Fitting a nanobody to a glutamine-rich patch on a C-type lectin domain

How does a protein grip a surface that is already comfortable in water? The site considered here, on a C-type lectin domain-containing protein from Unidentata, centres on a run of glutamines at the end of a helix, with acidic and aromatic side chains nearby. Polar groups give up water when they are buried, so a binder has to repay them with well-placed hydrogen bonds and a close fit.

The target sequence: MGTAAYIIVALSFFGHWSGSPSAAAEDSIEGPSSPCPTDWLFYEGSCYGYFSDRKCWKEAEEECQQQGSHLASILTKKECCRLRRYLSRFRPDGDVWIGLHNIAKTPGSTSWQWSDGLIADHTQWSTGQPNNHGKTGEWCVELWRTTGFRKWNDELCSRKNSYVCKYEAEMSAAENDCE

The starting nanobody: QVQLQESGGGLVQPGSSLRLSCAASGFSFYKSAMHWVRQAPGKGPEWVSIIFGLTGRKNYATSVKGRFSISRDNPSKTLYLQMNSLRPEDSAVYYCARHRGGYFLPNNVEELFAYRGQGTQVTVSS

Structure prediction before any mutation:
Amino acid sequence: MGTAAYIIVALSFFGHWSGSPSAAAEDSIEGPSSPCPTDWLFYEGSCYGYFSDRKCWKEAEEECQQQGSHLASILTKKECCRLRRYLSRFRPDGDVWIGLHNIAKTPGSTSWQWSDGLIADHTQWSTGQPNNHGKTGEWCVELWRTTGFRKWNDELCSRKNSYVCKYEAEMSAAENDCE
Amino acid sequence: QVQLQESGGGLVQPGSSLRLSCAASGFSFYKSAMHWVRQAPGKGPEWVSIIFGLTGRKNYATSVKGRFSISRDNPSKTLYLQMNSLRPEDSAVYYCARHRGGYFLPNNVEELFAYRGQGTQVTVSS
């Protein structure tokens, strides 16, 4: 007799999530100390956002691009350190995609590139990585959870992981209205 | 299936304003980047503006920057284009389009055109 009412209440809570972003977009313009969206990290001119839904690397990159971003590049050790502390807030239960990938055009050849086009001259490979085993095809880079996201691993791009997006923040101080 | 329907066009004098609307359905509107594109008679399509999904970031073609404003209302799944200080060269059919893939926007306007609505005519003449 009373179980149906309890179940109905529990099932109806999802409706308020389906339509929020337009009002939030105006509110995020008012962000007092951060140029980034709510719950995104601001660090040295960039905004970073974690997404918990698991996607293959290409789909994750496309989702980041829907947000005006790319899968995150990591150009320094300090950037990696700050990013992994941000990620710890979400307690990811698996590895996390970042924007580094390659296309092995011939067996045994690799060329690592950031999806945002930045130069890939900093790396933090785990011991024995990258190890794509000399195969051709596209290989993708994840932050390895078992290292606390301090170290990177190459993985099949078809694997589904959560991911982190990055874009350069706009740092202008209301100068759009210089009239 | 994805459906896009533009409205709000019309005949106006130079210097006037118009607000275009685009009703969307059949996809997750709130997280999708959306575009406005336009096509004048005898010309190829021209990208006008983008608004990104969750971040709400915006960008504009240089020909309209400062005069046009893109916005969205996610609860109603509606995209808008506020066009101020209209000029005769703004005369075109205006289309909304859903962003597809990871292509760089200005050079890929032809691909956006394949995923557009039916369009709404804007005519600016004295």
């Amino acid at each position: 007799m009373g179980t149906a009412a309890y179940i109905i209440v529990a099932l109806s809570f999802f409706g308020h999530w389906s339509g929020s972003p337009s009002a939030a977009a105006e509110d995020s313009i008012e962000g007092p100390s951060s140029p980034c969206p709510t719950d995104w990290l601001f660090y040295e001119g960039s905004c970073y956002g974690y997404f918990s839904d698991r996607k293959c690397w290409k789909e994750a990159e496309e989702e980041c691009q829907q947000q005006g971003s790319h899968l995150a590049s990591i150009l320094t050790k300090k950037e990696c350190c700050r990013l992994r502390r941000y990620l710890s807030r979400f307690r990811p239960d698996g590895d996390v995609w970042i924007g580094l990938h390659n296309i092995a055009k011939t067996p045994g050849s690799t060329s690592w590139q950031w999806s945002d086009g930045l130069i890939a001259d900093h790396t933090q490979w785990s011991t024995g990585q990258p190890n794509n085993h000399g195969k051709t095809g596209e290989w993708c880079v994840e932050l390895w959870r078992t290292t606390g996201f301090r170290k990177w691993n190459d993985e099949l791009c078809s694997r589904k992981n959560s991911y982190v997006c990055k874009y350069e923040a706009e740092m202008s101080a209301a100068e759009n209205d210089c009239e | 299936q994805v459906q896009l329907q533009e409205s709000g066009g019309g005949l106006v004098q130079p210097g006037s304003s118009l607000r275009l609307s685009c009703a969307a359905s059949g996809f997750s509107f709130y997280k999708s980047a959306m575009h406005w594109v336009r096509q004048a008679p005898g010309k190829g399509p021209e990208w006008v503006s983008i608004i990104f999904g969750l971040t709400g970031r915006k960008n504009y073609a240089t020909s309209v920057k400062g005069r046009f404003s893109i916005s969205r209302d996610n609860p109603s799944k509606t995209l808008y284009l506020q066009m101020n200080s209209l000029r005769p060269e703004d005369s075109a059919v205006y289309y909304c389009a859903r962003h597809r893939g990871g292509y760089f926007l200005p050079n890929n306007v032809e691909e956006l055109f394949a995923y557009r609505g039916q369009g709404t005519q804007v005519t600016v003449s004295s």

Every structure and binding outcome below is computed, and nothing has been measured. Residues are numbered sequentially along each chain, without an antibody numbering scheme.

The starting nanobody uses all three of its binding loops. In CDR1, Lys31 and Ala33 make backbone hydrogen bonds to target Gln67 and Gln66, respectively. In CDR2, Phe52, Gly53, Leu54, Thr55 and Arg57 cover the end of the helix and its surroundings. In CDR3, the backbones of His99 and Gly102 bond to target Gln66 and Gln65. Each round makes one swap in the working design, meaning the best variant so far.

1. The swap is F52L, in CDR2, and it is predicted to underperform the working design. Binder Phe52 lies against target Gln66, Gln67 and Gly68, where the helix gives way to a loop. With leucine, the nanobody cannot be placed reliably, so there are no new contacts to compare. A branched side chain may be a poor substitute for a flat ring on this surface. Phe52 stays.

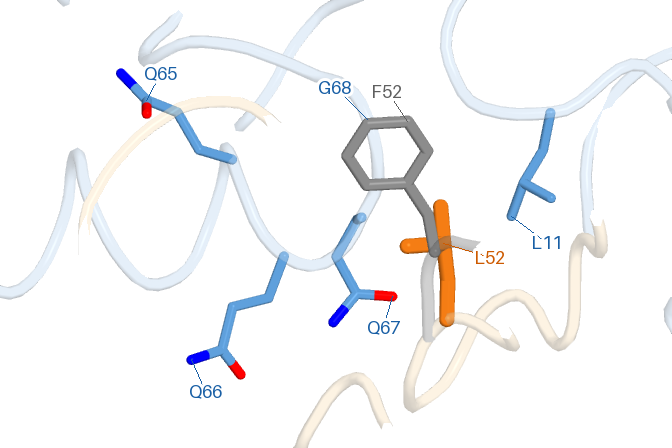
F52L with target Gln65, Gln66, Gln67 and Gly68; in the close-ups, the old side chain is gray, the new one orange and the target's residues blue. These views use one predicted model apiece and draw its polar contacts as dashes; a bond that most other predictions lack is treated as absent in the text.

2. With G102N in CDR3, predicted binding appears essentially unaffected. Binder Gly102 hydrogen-bonds to target Gln65 through its backbone, and asparagine keeps that bond although the pose shifts. The added amide finds no partner of its own, which may be why it brings no advantage. Gly102 is retained.

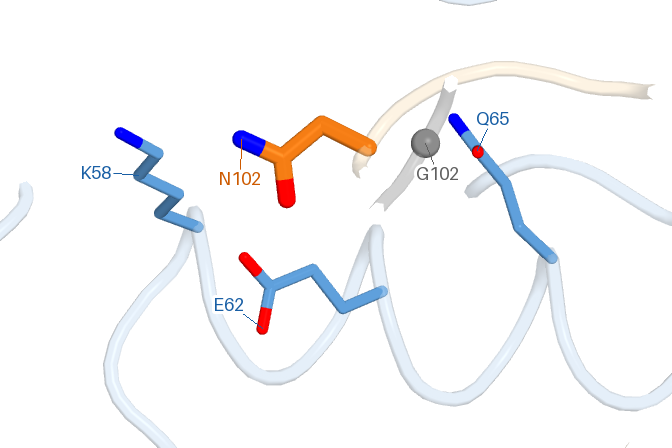
G102N with target Lys58, Glu62 and Gln65.

3. This round concerns G53H, in CDR2: predicted binding worsens. The backbone of binder Gly53 bonds directly to the backbone of target Gln66, while the histidine variant has no dependable docking position. Glycine allows close approach and unusual backbone angles, and a bulky ring could interfere with either. Gly53 stays.

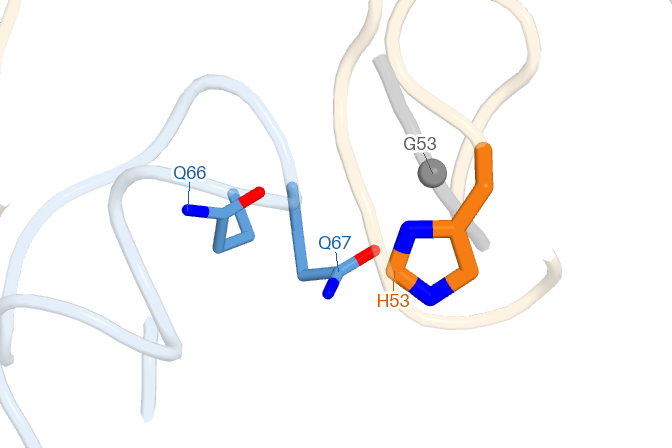
G53H laid onto the earlier design's pose, with target Gln66 and Gln67.

4. Here is the call for F52S: predicted binding is down. Serine replaces the CDR2 ring that covers target Gln66 through Gly68 with a small hydroxyl group, and the modelled complex becomes uncertain. A polar side chain might seem a natural partner for glutamines, but it apparently cannot make up for the lost packing. The swap is dropped.

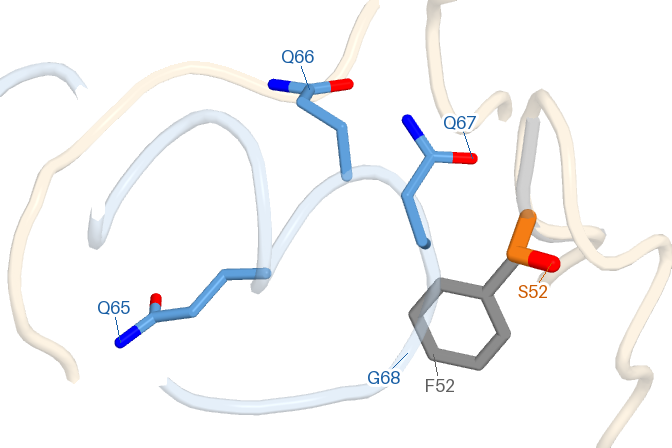
F52S laid onto the earlier design's pose, with target Gln65 through Gly68.

5. The L54S variant, set against the working design, is predicted to be a weaker binder. In CDR2, Leu54 rests against target Phe51 and Gln67 and bonds to Gln67 through its backbone. The serine version yields no trustworthy arrangement. Since serine could in principle make the same backbone bond, the missing hydrophobic bulk is the likelier cause. Leu54 stays.

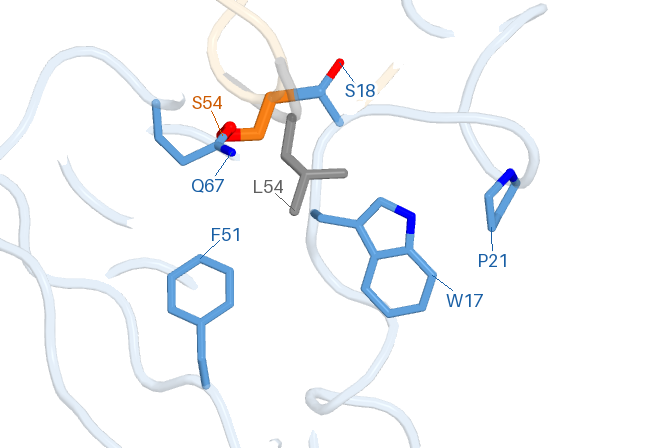
L54S with target Trp17, Ser18, Pro21, Phe51 and Gln67.

6. The swap is R57L, in CDR2, and it is predicted to outperform the working design. Binder Arg57 hydrogen-bonds to the backbone of target Gly68 and leans on target Tyr167. Leucine gives up the bond and keeps the tyrosine contact. The pose also shifts, bringing binder Tyr103 against target Gln65. A compact nonpolar side chain may suit the tyrosine ring without the cost of partly burying a charge, though the new CDR3 contact could also contribute. Leu57 is carried forward.

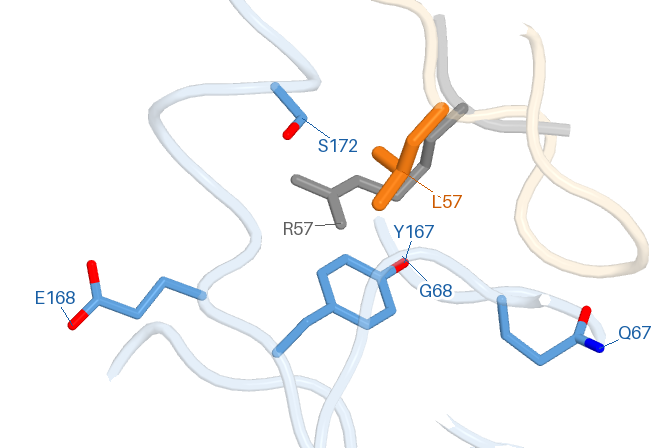
R57L with target Gln67, Gly68, Tyr167 and Glu168.

7. In the presence of L57I, modelled binding appears about the same. Isoleucine meets target Tyr167 just as leucine does. The two have the same size and differ in where they branch, which suggests that this CDR2 position accepts some variation in nonpolar shape. With no clear gain, Leu57 remains.

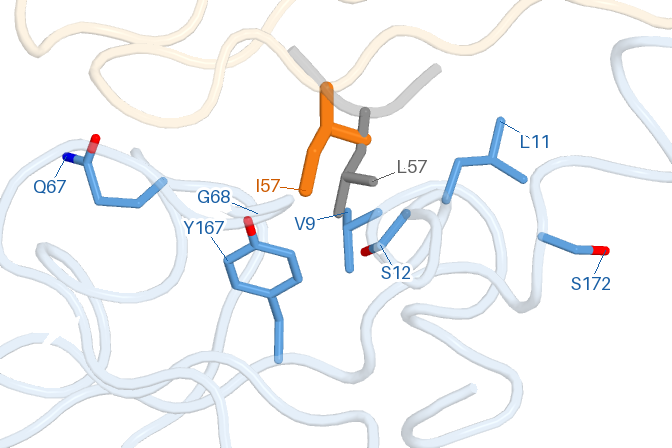
L57I with target Gln67, Gly68, Tyr167 and Ser172.

8. This round concerns L54M, in CDR2: predicted binding holds. Methionine preserves both the packing against target Phe51 and Gln67 and the backbone bond to Gln67. The nanobody moves, and its Tyr103 loses a backbone bond to target Gln65 at no evident cost. Taken with the serine result, this suggests that position 54 needs a sizeable hydrophobic side chain. The working design keeps leucine.

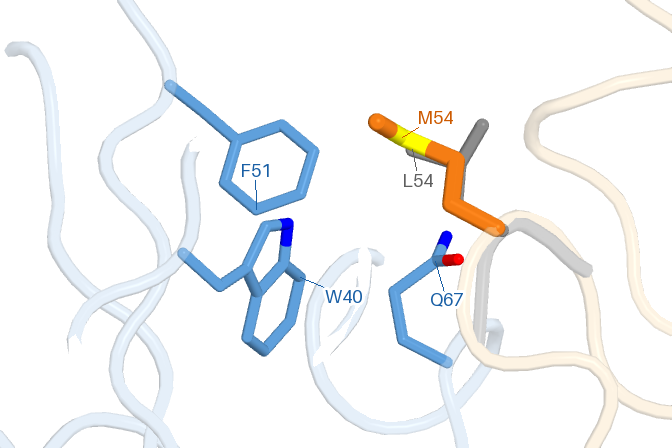
L54M with target Trp40, Phe51 and Gln67.

9. Here is the call for K31R, in CDR1: predicted binding is up. In the working design, Lys31 forms a salt bridge with target Asp53 and a backbone bond to target Gln67. Arginine keeps both in a shifted pose and engages more of the target, adding a salt bridge with Glu63, a hydrogen bond to Tyr163 and packing against Phe51. The charge is unchanged, so the gain probably comes from geometry: arginine's broad, flat guanidinium group can reach several partners more readily than lysine's compact amine. Arg31 joins Leu57 in the working design.

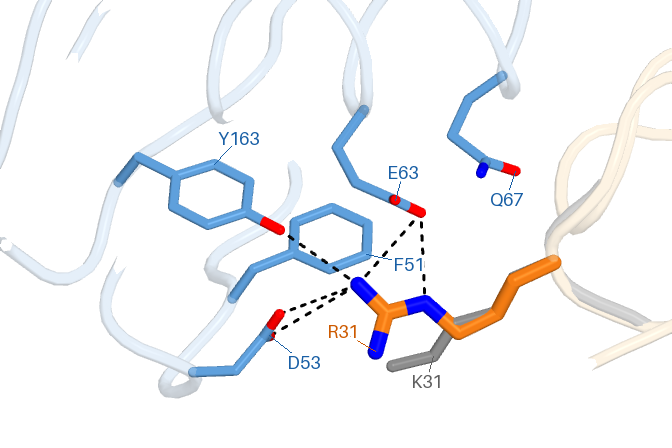
K31R, with the old binder laid onto the new pose, beside target Phe51, Asp53, Glu63, Gln67 and Tyr163.

10. The Y103N variant, set against the working design, is predicted to be a roughly equivalent binder. At this stage Tyr103, in CDR3, has no consistent contact with the target. Asparagine only grazes target Gln65 as the pose shifts, so little seems to be lost or gained. Tyr103 stays.

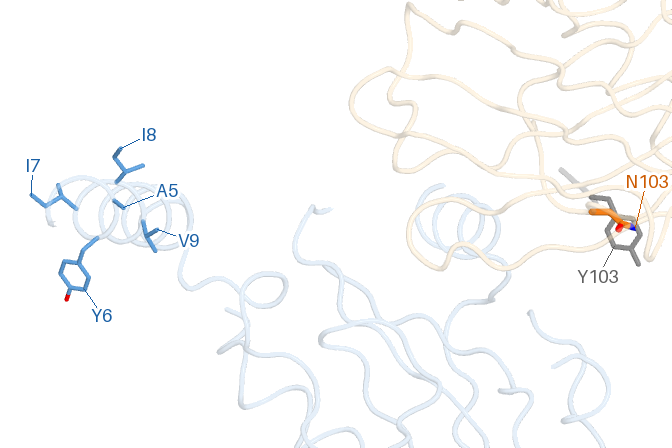
Y103N with target Ala5, Tyr6, Ile7, Ile8 and Val9.

11. The swap is F52W, and it is predicted to underperform the working design by a wide margin. Tryptophan keeps this CDR2 position aromatic, yet the fit of Phe52 against target Gln66, Gln67 and Gly68 gives way to an unresolved binding mode. Aromatic character alone seems insufficient, and the larger double ring may not fit the space. Phe52 is retained.

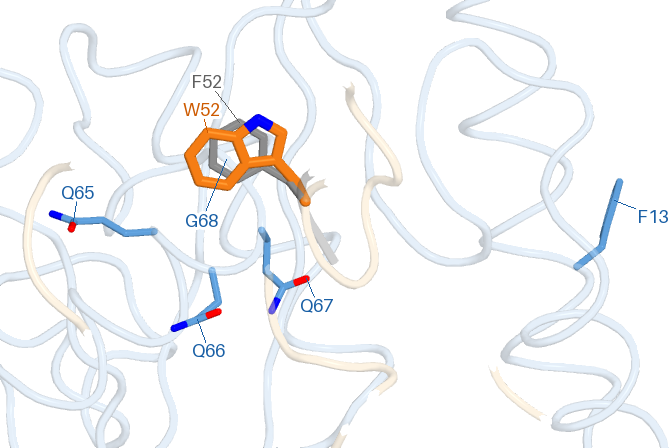
F52W with target Phe13 and Gln65 through Gly68.

12. With Y103F in CDR3, predicted binding appears largely unchanged. Where tyrosine has no lasting contact, phenylalanine settles against target Gln65 and His70 in a shifted pose and makes a backbone bond to Gln65. The contacts do not explain why this brings no benefit, and they show that a busier interface need not rank higher. The swap is not kept.

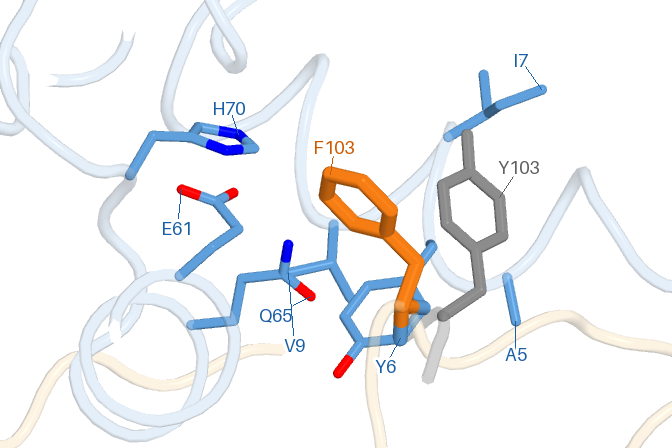
Y103F with target Tyr6, Glu61, Gln65 and His70.

13. This round concerns F52K: predicted binding worsens sharply. Lysine puts a flexible, charged chain where the CDR2 ring meets target Gln66 through Gly68, and no convincing complex emerges. Those target residues are neutral, so lysine would plausibly lose water without gaining a countercharge, while also giving up the flat packing surface. Phe52 stays.

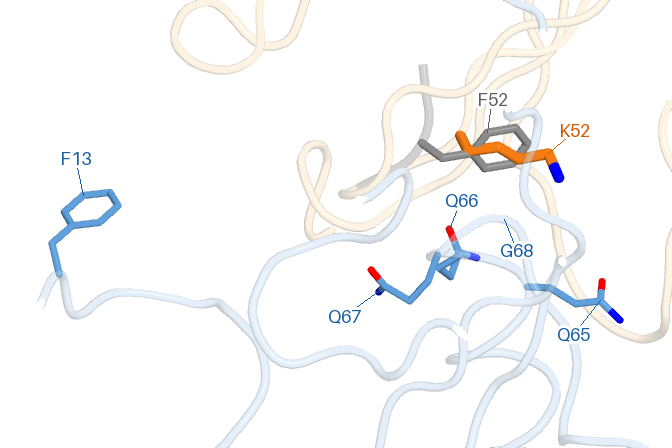
F52K with target Phe13, Gln65, Gln66, Gln67 and Gly68.

14. Here is the call for F52T: predicted binding is far down. The nanobody's position on the target becomes too uncertain to assign contacts. Threonine is short and branches next to the backbone, so it probably cannot span the stretch from target Gln66 to Gly68 as phenylalanine does. The working design is unchanged.

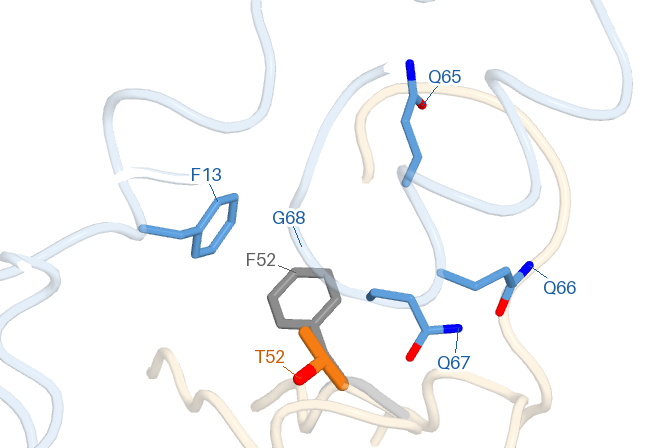
F52T laid onto the earlier design's pose, with target Phe13 and Gln65 through Gly68.

15. The F52N variant, set against the working design, is predicted to be a much weaker binder. Asparagine could in principle pair with the amides of target Gln66 and Gln67, but no well-defined pose replaces the one built around the ring. With aliphatic, polar, charged and larger aromatic replacements all falling short, the likely requirement is phenylalanine's particular size and flatness. Phe52 remains.

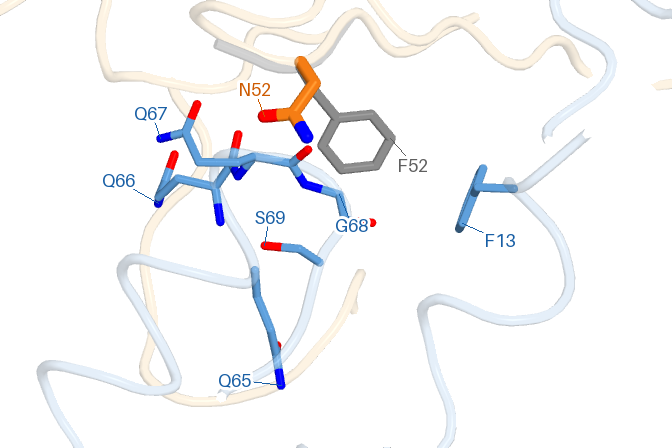
F52N laid onto the earlier design's pose, with target Phe13 and Gln65 through Ser69.

16. The swap is H99Q, in CDR3, and it is predicted to outperform the working design. Binder His99 presses against target Gln66 and bonds to it through the backbone. Glutamine keeps the bond and loses the packing, while a shift in pose gives binder Gly101 its own backbone bond to Gln66. The benefit may be indirect, with a more flexible side chain letting the loop settle around the target glutamine. Gln99 is carried forward.

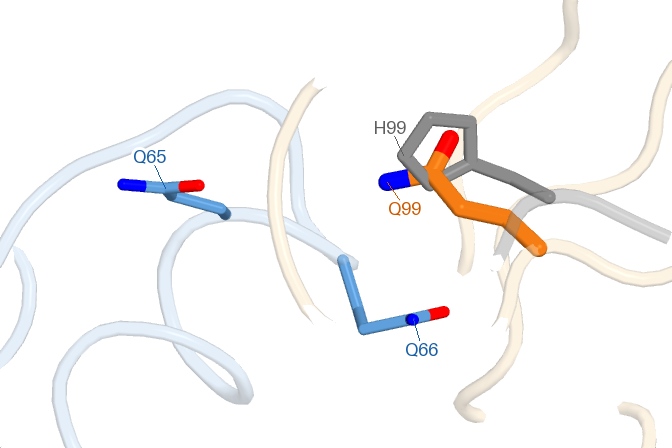
H99Q with target Gln65 and Gln66.

17. In the presence of R100G, predicted binding appears diminished. Arg100, in CDR3, only brushes target Gln66. Glycine makes no persistent contact, although neighbouring binder Gln99 now packs against Gln66. These small changes do not account for the decline. One possibility is that glycine loosens a loop whose backbone must be accurately positioned. Arg100 stays.

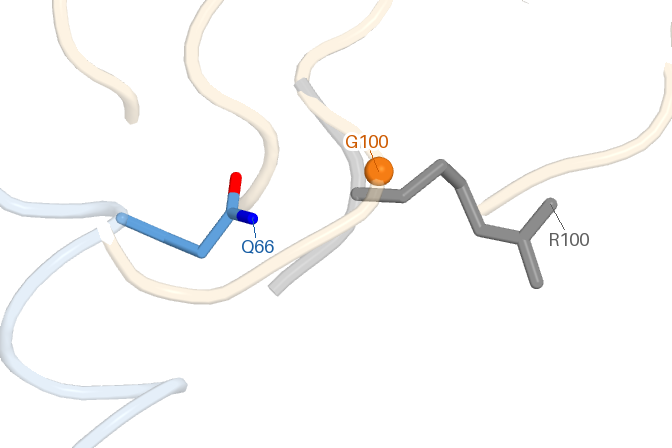
R100G with target Gln66.

The best design of the series is K31R/R57L/H99Q. Its predicted binding ranks far above that of the start, though the modelled interface is only moderately confident.

Its sequence: QVQLQESGGGLVQPGSSLRLSCAASGFSFYRSAMHWVRQAPGKGPEWVSIIFGLTGLKNYATSVKGRFSISRDNPSKTLYLQMNSLRPEDSAVYYCARQRGGYFLPNNVEELFAYRGQGTQVTVSS

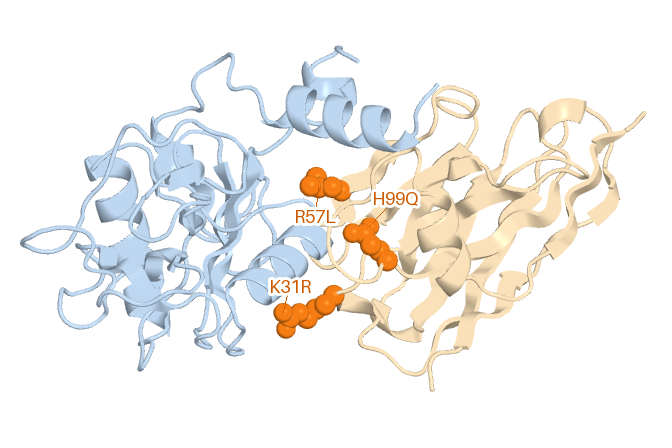
The whole final complex, with the target pale blue, the binder pale orange and the side chains changed by K31R/R57L/H99Q as orange spheres.

What does this target want from a binder? The predictions favor meeting its glutamines largely with backbone. Binder Ala33, Gly53, Gln99 and Gly101 bond this way to target Gln66, Arg31 and Leu54 to target Gln67, and Tyr103 to target Gln65. Within that network, glycine is preferred to histidine at binder position 53, and glutamine to histidine at 99.

Around it, the predictions favor side chains matched to their neighbours on the target. That means phenylalanine at binder position 52 over the end of the helix, leucine or methionine at 54 against target Phe51, leucine or isoleucine at 57 against target Tyr167, and arginine at 31 to reach target Asp53, Glu63 and Tyr163. Binder Thr55 touches target Pro37, Trp40, Gln67 and Tyr167, but no swap tests it. Positions 102 and 103 look tolerant, with the caveat that both are varied before H99Q, and in the final model Tyr103 also engages target Gly68, Ser69 and His70.

The changes to avoid, on these predictions, are replacing Phe52, adding bulk at 53, making 54 small and polar, and cutting Arg100 back to glycine, however little it seems to touch.